Substitutions in a nanobody against a pirin C-terminal domain-containing protein

The target was a pirin C-terminal domain-containing protein from Gammaproteobacteria.

Target sequence: MRKTFEFEVKGHNVKITNSWFSGAKLYVNGDLKDTDKTRVARGDVALLATNLGEAGFLQIKPLSTPFTVEMDAYLVVGNNSEHVYSSHKQLNQ

Starting nanobody, numbered sequentially along the chain: QVQLQESGGGLVQAGGSLRLSCAVSGITVSTSFLYWYRQAPGKQRELVAIISSKGQTYYADSAKGRFTISRDNTKNTVYLQMDNLKPEDTAVYYCNASRSDGDYWGQGTQVTVSS

This is the structural model for those sequences.
Amino acid sequence: MRKTFEFEVKGHNVKITNSWFSGAKLYVNGDLKDTDKTRVARGDVALLATNLGEAGFLQIKPLSTPFTVEMDAYLVVGNNSEHVYSSHKQLNQ
Amino acid sequence: QVQLQESGGGLVQAGGSLRLSCAVSGITVSTSFLYWYRQAPGKQRELVAIISSKGQTYYADSAKGRFTISRDNTKNTVYLQMDNLKPEDTAVYYCNASRSDGDYWGQGTQVTVSS
């Protein structure tokens, strides 16, 4: 089973895919930036990341549930970490 | 058992350099996200630098251009090279490792920069 997560941050197109065989893959603007094969993720630590240059440092915190996987993304700029995407939570605007 | 132990702090004059070390046991640095934080008296803890499991780096603006995070996988150790130190860099510096199985902290090392 493969699941895909897509969002935009600071003008960058972000795609995350997750599957049993390949694990998680992080793409930015079509380019593969990171992979992670962790089987059970607890949602509280970053497992994938990429540097978006002036836009900041993008971190992905996967969460495994009994039925599926969810993704939360944070953009680090200086001392701030902004929650910029969730596949399972409503974010404030 | 996971342990992180910082060392290399001390007293240094402004403009000087220090290299902090974080010796890691119980986990492998090349499979972890590693962070340096610092906290001055009366201030919130602040991020200094990140190195990802794949070696990508990020620096806070206060550190950019002066500090370098690196690692030595054979010694299982993470470093923070601090150059052109300023009195504002005076703080306790903490090493932090994040993994799927937990979030681990060292006890900190004091850096004091005199004018």
């Amino acid at each position: 089973m493969r699941k895909t997560f897509e969002f935009e941050v600071k003008g960058h197109n972000v795609k995350i895919t997750n599957s049993w065989f390949s694990g998680a893959k992080l793409y930015v603007n079509g380019d593969l930036k990171d992979t992670d094969k962790t089987r059970v993720a607890r949602g509280d630590v970053a497992l994938l990341a990429t540097n978006l240059g002036e836009a900041g440092f993008l971190q992905i915190k996967p969460l495994s549930t009994p039925f599926t996987v969810e993704m939360d993304a944070y953009l680090v700029v200086g001392n701030n970490s902004e929650h910029v995407y969730s596949s399972h939570k409503q974010l404030n605007q | 058992q996971v342990q992180l132990q910082e060392s290399g702090g001390g007293l240094v004059q402004a403009g000087g350099s220090l290299r902090l070390s974080c010796a890691v046991s119980g986990i492998t640095v090349s499979t972890s996200f590693l962070y340096w934080y610092r906290q001055a008296p009366g201030k919130q803890r602040e991020l200094v630098a990140i190195i990802s499991s794949k070696g990508q780096t990020y620096y806070a603006d206060s550190a950019k251009g002066r500090f370098t995070i690196s690692r030595d996988n054979t010694k299982n150790t993470v470093y923070l090279q601090m150059d052109n130190l300023k009195p504002e860099d005076t703080a306790v510096y903490y090493c932090n490792a994040s993994r799927s199985d937990g979030d681990y902290w060292g006890q900190g090392t004091q850096v004091t920069v005199s004018s």

All structures and effects of sequence changes here were computed, not measured.

The modeled complex suggested that I50F, versus the starting nanobody, greatly loosened binding. I50, in the binder's CDR2, had rested against target F57, and with phenylalanine there the model found no reliable binding arrangement. Both side chains are hydrophobic, so the likely problem was fitting a large, rigid ring into space that suited isoleucine.

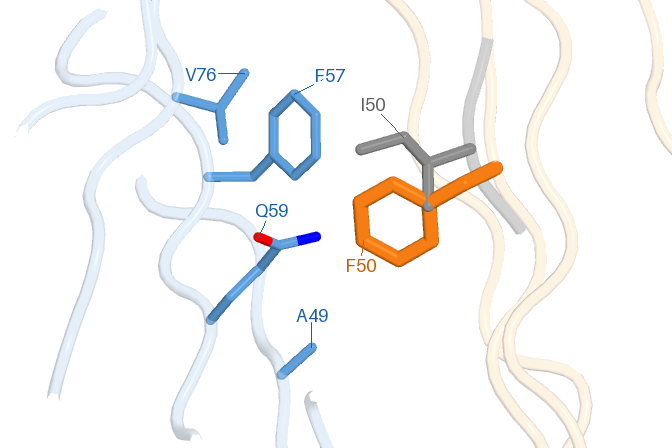
I50F is shown near target A49, F57, Q59 and V76, with the old side chain gray, the new one orange and target residues blue. Here and below, any dashes link polar atoms that lie close in one sampled model; the text follows the consensus of the predictions, so the two can differ.

K54R with G55D, both in CDR2, raised predicted binding over the running best. Binder K54 had formed a salt bridge with target D34 and a hydrogen bond to the backbone of target T35. Arginine kept both, added a salt bridge to target D36 and a hydrogen bond to the target L47 backbone, and lay against target T35 and D36. Its broad guanidinium group plausibly suited this acidic strand better than lysine's single amine. Binder Q56 also traded backbone hydrogen bonds for packing. Position 55 had no consistent contact before or after, but the substitutions were never separated, and both were carried forward.

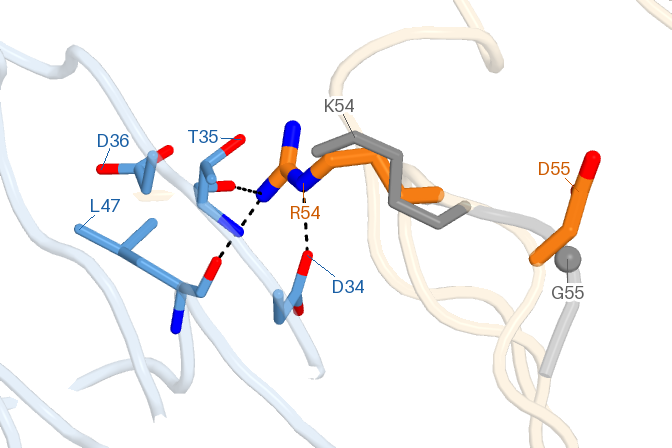
K54R and G55D are shown with target D34, T35, D36 and L47.

With S98G engineered into CDR3, the target was predicted to find the binder a tighter partner, and this mutant became the running best. Serine had only grazed target V45, and glycine only grazed target D44 and V45. Binder R54 actually lost its packing on target D36 and its hydrogen bond to target L47, so the contacts did not explain the gain. Glycine may have let the loop settle more comfortably.

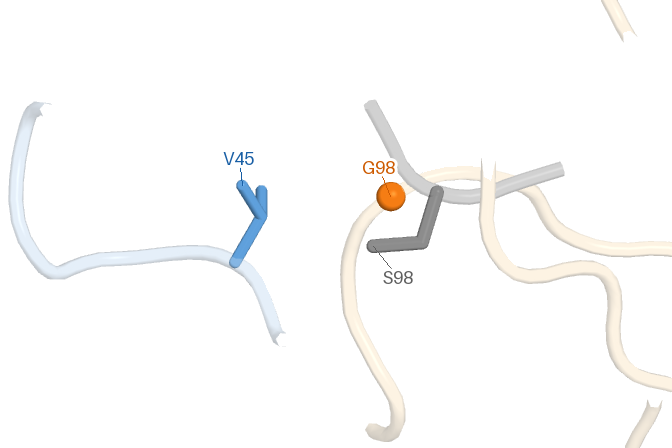
S98G is shown beside target V45.

Following Y58V, predicted binding was sharply reduced. The binder's CDR2 tyrosine had lain against target F57 and V76 while hydrogen bonding to the backbone of target G78. The mutant could not be placed on the target with confidence. Valine is short and has no hydroxyl, so it probably could neither cover that hydrophobic patch nor reach the loop beside it.

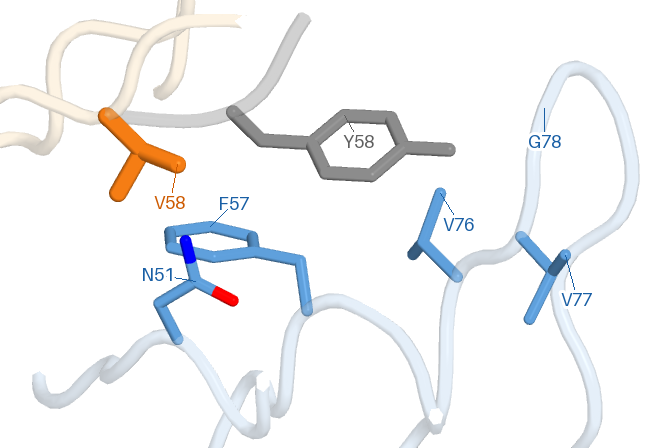
Y58V is shown with target N51, F57, V76, V77 and G78.

For the Y58F and R99G mutant, the predicted strength of binding shrank a great deal. Phenylalanine still sat against target F57 and V76, and also V77, but the hydrogen bond to target G78 was gone, as was the backbone hydrogen bond between binder framework L47 and target N79. In CDR3, R99 had leaned on target V45, which glycine hardly reached. The missing hydroxyl, the missing arginine or both could have been responsible.

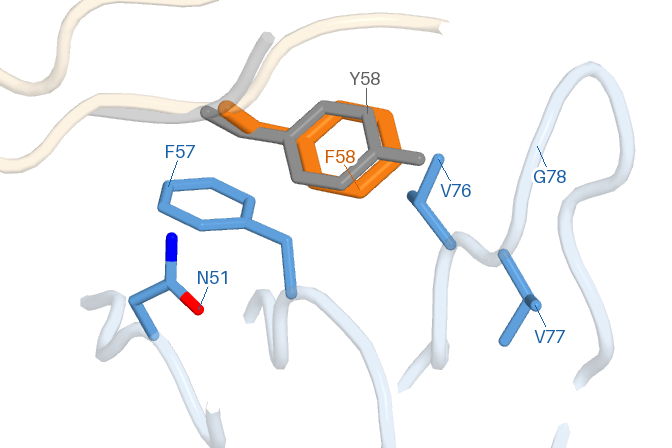
Y58F is shown with target N51, F57, V76, V77 and G78.

The modeled complex suggested that F33V with R99M, versus the running best, loosened binding severely. Binder F33, in CDR1, had covered target A46, L47, L48 and A49, where a loop runs into a strand. No dependable complex emerged for the mutant. Valine was probably too small to span that stretch, although methionine also removed the charge from the binder residue beside target V45.

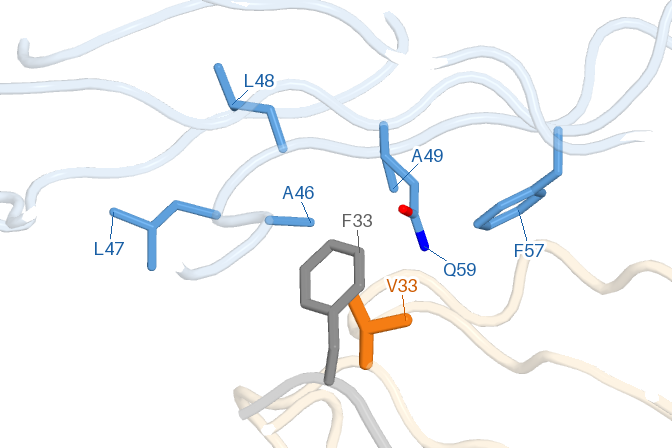
F33V is shown with target A46, L47, L48, A49, F57 and Q59.

F33Y with S52I took predicted binding far below the running best, leaving the binder's position uncertain. Tyrosine added a hydroxyl to a ring that had been lying on nonpolar target residues. Binder S52, in CDR2, had just brushed target A49, and isoleucine brought much more bulk there. Either change could have disturbed the fit around that alanine.

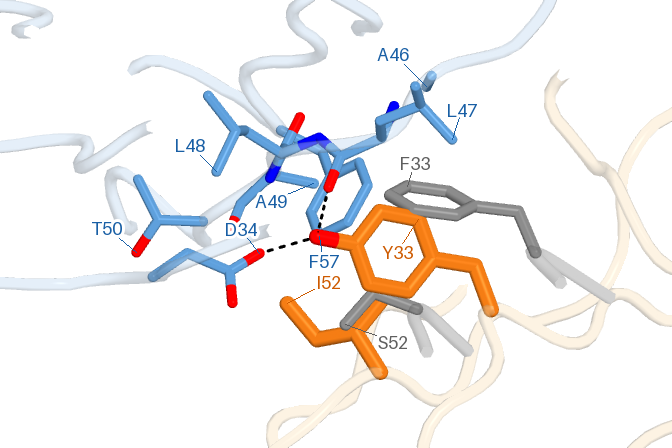
F33Y and S52I are shown with target D34, A46 through T50, and F57.

With F33Y and S52D engineered in, the binder was predicted to be a much looser partner, again without a trustworthy complex. Aspartate put a negative charge where binder S52 had sat near target A49, on a surface that also carried the acidic target D34. Repulsion was one possibility, and the tyrosine shared with the previous mutant was another.

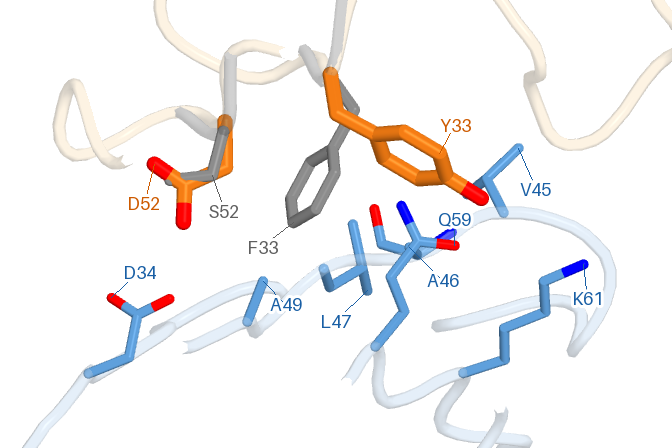
F33Y and S52D, laid onto the earlier design's pose, are shown with target D34, V45, A46, L47, A49, Q59 and K61.

Following Y35I and S53F, predicted binding was greatly reduced, and the model could not settle on an interface. Binder Y35, in CDR1, had hydrogen bonded to target Q59, which an isoleucine side chain cannot do. Binder S53, in CDR2, had made glancing contact with target L47, where a phenyl ring may have been too bulky. The two effects could not be told apart.

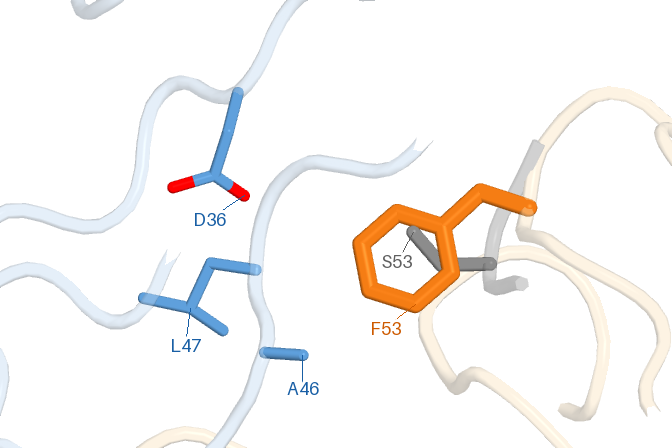
S53F is shown near target D36, A46 and L47.

For the Y35L and R99Y mutant, predicted binding strength fell steeply, with no credible arrangement of the two proteins. Leucine, like isoleucine, offered no polar group to target Q59. Tyrosine at binder position 99 replaced a flexible, positive side chain on target V45 with a stiff, neutral one, perhaps a poorer match for a loop containing target D44.

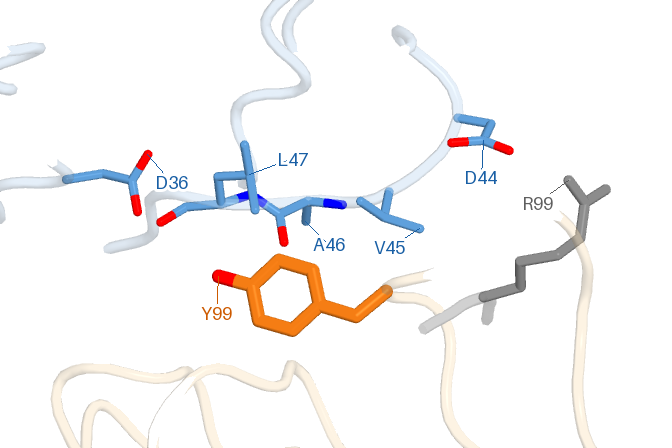
R99Y, laid onto the earlier design's pose, is shown with target D36, D44, V45, A46 and L47.

The modeled complex suggested that Q56R with T57N, both in CDR2, loosened binding markedly, and the mutant's placement was unreliable. Binder Q56 had hydrogen bonded to the backbone of target K33 and nestled against target T50 and F57. Arginine is longer and charged, and may not have fitted that niche. Binder T57 had used its backbone to bond with target N51, which asparagine could do in principle, though losing the branched side chain might have altered the local shape.

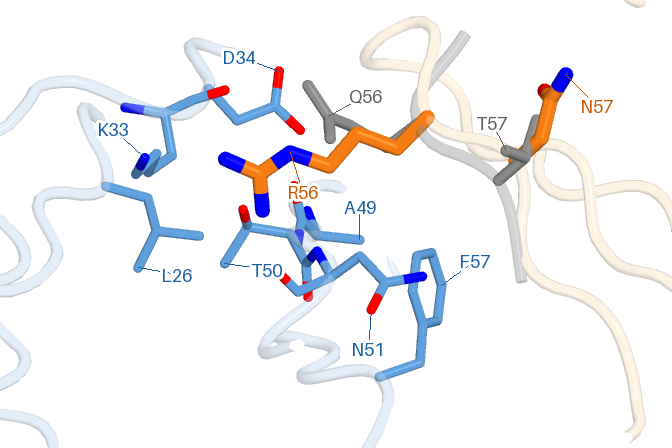
Q56R and T57N, laid onto the earlier design's pose, are shown with target L26, K33, D34, A49, T50, N51 and F57.

Y35E on its own sent predicted binding far down, and no convincing complex remained. Glutamate can accept a hydrogen bond from glutamine, but it is shorter than tyrosine and costly to shield from water. Polarity alone was evidently not enough. The tyrosine ring probably filled space while holding its hydroxyl within reach of target Q59.

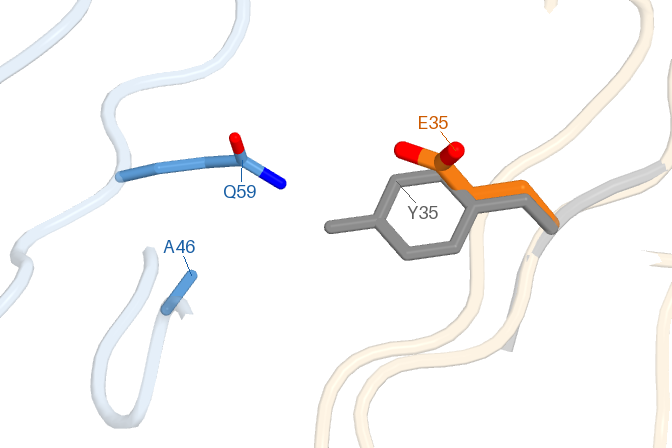
Y35E, laid onto the earlier design's pose, is shown with target A46 and Q59.

With F33W and Y58R engineered in, the target was predicted to find the binder a far looser partner, with no well-defined way of docking. Tryptophan enlarged the ring that had covered target A46 through A49, while arginine placed a charge on the hydrophobic patch at target F57 and V76. Both aromatic contacts changed together, so neither could be singled out.

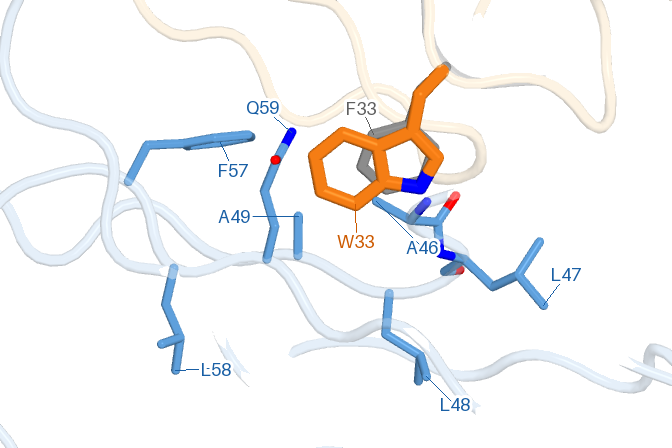
F33W, laid onto the earlier design's pose, is shown with target A46 through A49, F57, L58 and Q59.

Following F33Y and Y58F, predicted binding was heavily reduced, and the interface became uncertain. This pair merely moved a hydroxyl, adding one beside the nonpolar stretch at target A46 through A49 and removing the one that presumably bonded to target G78. The binder's two rings were apparently not interchangeable.

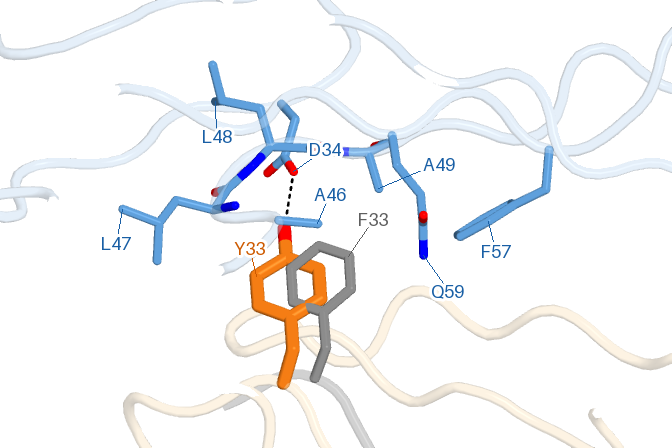
F33Y is shown with target D34, A46 through A49, F57 and Q59.

For the I50K and Y58I mutant, predicted binding strength dropped drastically, and the model gave no firm placement. Both binder positions had pressed on target F57. Lysine brought a charge to that hydrophobic contact, and isoleucine, like valine earlier, lacked tyrosine's reach and hydroxyl. Either could have been enough.

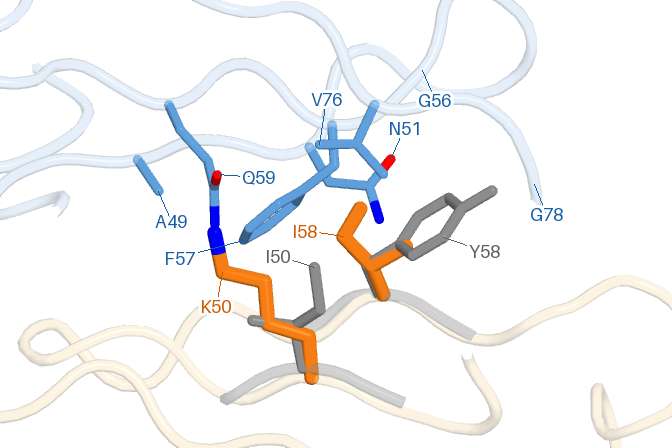
Y58I and I50K, laid onto the earlier design's pose, are shown with target A49, N51, G56, F57, Q59, V76 and G78.

The modeled complex suggested that F33L with S52G, versus the running best, loosened binding, though less severely than the earlier mutants at position 33. Leucine still touched target A46 and A49 but no longer L47 or L48, and glycine lost serine's light contact with target A49. Binder Q56 gained hydrogen bonds to target D34 and the A49 backbone while coming off target T50. Leucine seemed a partial stand-in for phenylalanine, although the glycine may also have contributed.

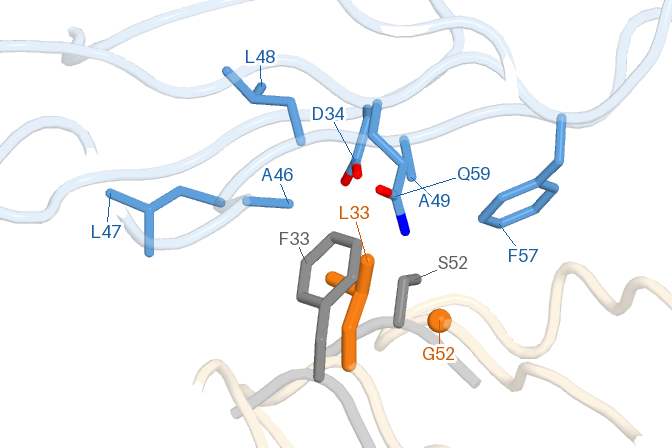
F33L and S52G are shown with target D34, A46 through A49, F57 and Q59.

S100T with D101E, both in CDR3, raised predicted binding, and the pair joined the running best. Neither position had a consistent target contact before or after. Elsewhere, the backbone of binder framework R45 gained a hydrogen bond to target N79, and binder R54 and Q56 regained theirs to the backbones of target L47 and A49, respectively. Any benefit was therefore probably indirect, perhaps through loop shape, and could not be assigned to either substitution.

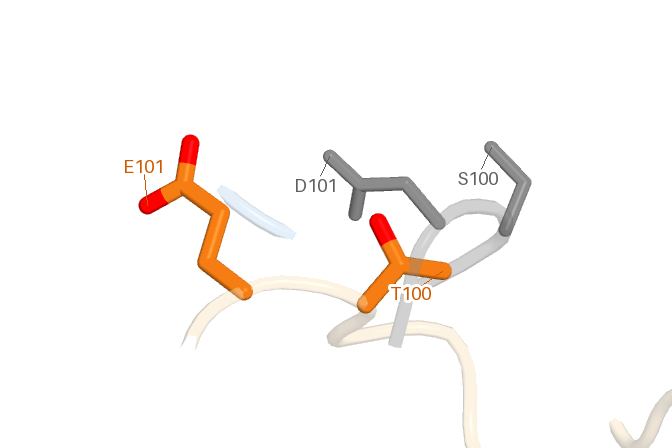
S100T and D101E are shown with the old binder laid onto the new pose and no target residue close enough to draw.

With Y35E and A97M engineered in, the binder was predicted to be a much looser partner. Glutamate did not keep tyrosine's hydrogen bond to target Q59, and methionine in CDR3 lost alanine's faint contact with target V45. Binder R54 also lost its salt bridge to target D34, and both R54 and Q56 lost hydrogen bonds to the target backbone. Since Y35E had been damaging alone, it was the likelier cause.

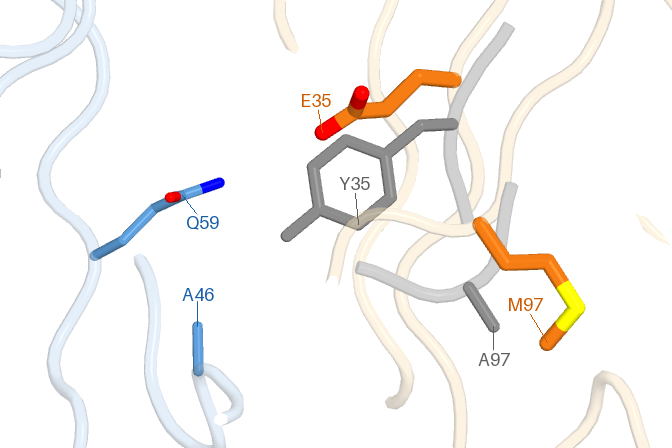
Y35E and A97M are shown with target A46 and Q59.

Following F33E and Y58G, predicted binding was greatly reduced, and the binder sat differently on the target. Glutamate left target A46 through A49 to pack against and hydrogen bond with target N51. Glycine only skimmed target F57, V76 and G78. The new polar contact apparently could not make up for removing both rings.

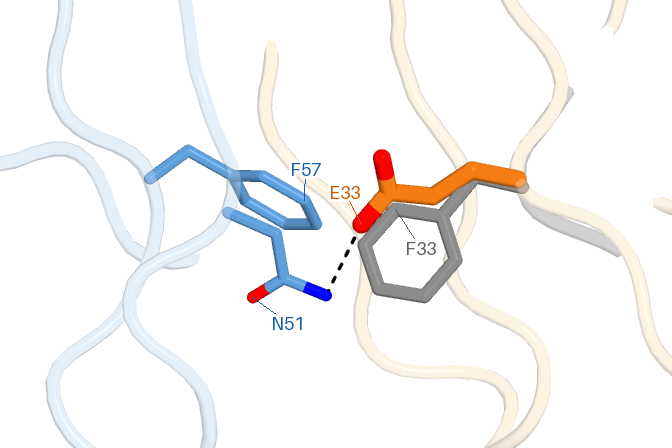
F33E is shown with target N51 and F57, with the old binder laid onto the new pose.

The best design overall carried K54R, G55D, S98G, S100T and D101E. Its interface was modeled with confidence, and it was predicted to bind far better than the starting nanobody.

Final sequence: QVQLQESGGGLVQAGGSLRLSCAVSGITVSTSFLYWYRQAPGKQRELVAIISSRDQTYYADSAKGRFTISRDNTKNTVYLQMDNLKPEDTAVYYCNAGRTEGDYWGQGTQVTVSS

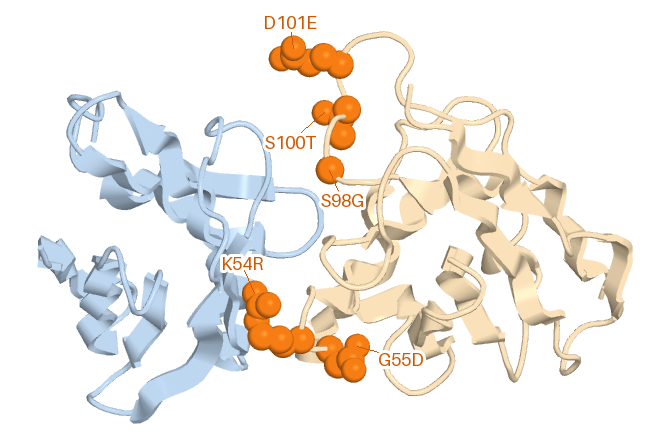
The whole final complex is shown with the target pale blue, the binder pale orange and the side chains that differ from the start as orange spheres.

For this target, the predictions favored keeping a closely fitted core: binder F33 across target A46 through A49, binder I50 on target F57, and binder Y58 on target F57 and V76 with a hydrogen bond to the G78 backbone. Binder Y35 supplied the long, neutral, polar side chain that reached target Q59. Every mutant that altered one of these positions fared worse, although only I50F, Y58V and Y35E were tested alone.

Around that core, the predictions favored arginine at binder position 54 facing target D34 and D36, and glutamine at 56 against target T50, F57 and the nearby backbone. The best design also kept binder R99, which lay on target V45 and formed a salt bridge with target D44, while the backbones of binder T57, R45 and L47 bonded to target N51 or N79. Glycine was preferred at binder position 98, and the other accepted changes in CDR3 were conservative ones away from the target. The things to avoid were resizing the core side chains, putting charges on the hydrophobic patches and, less certainly, adding bulk or charge at binder S52 and S53.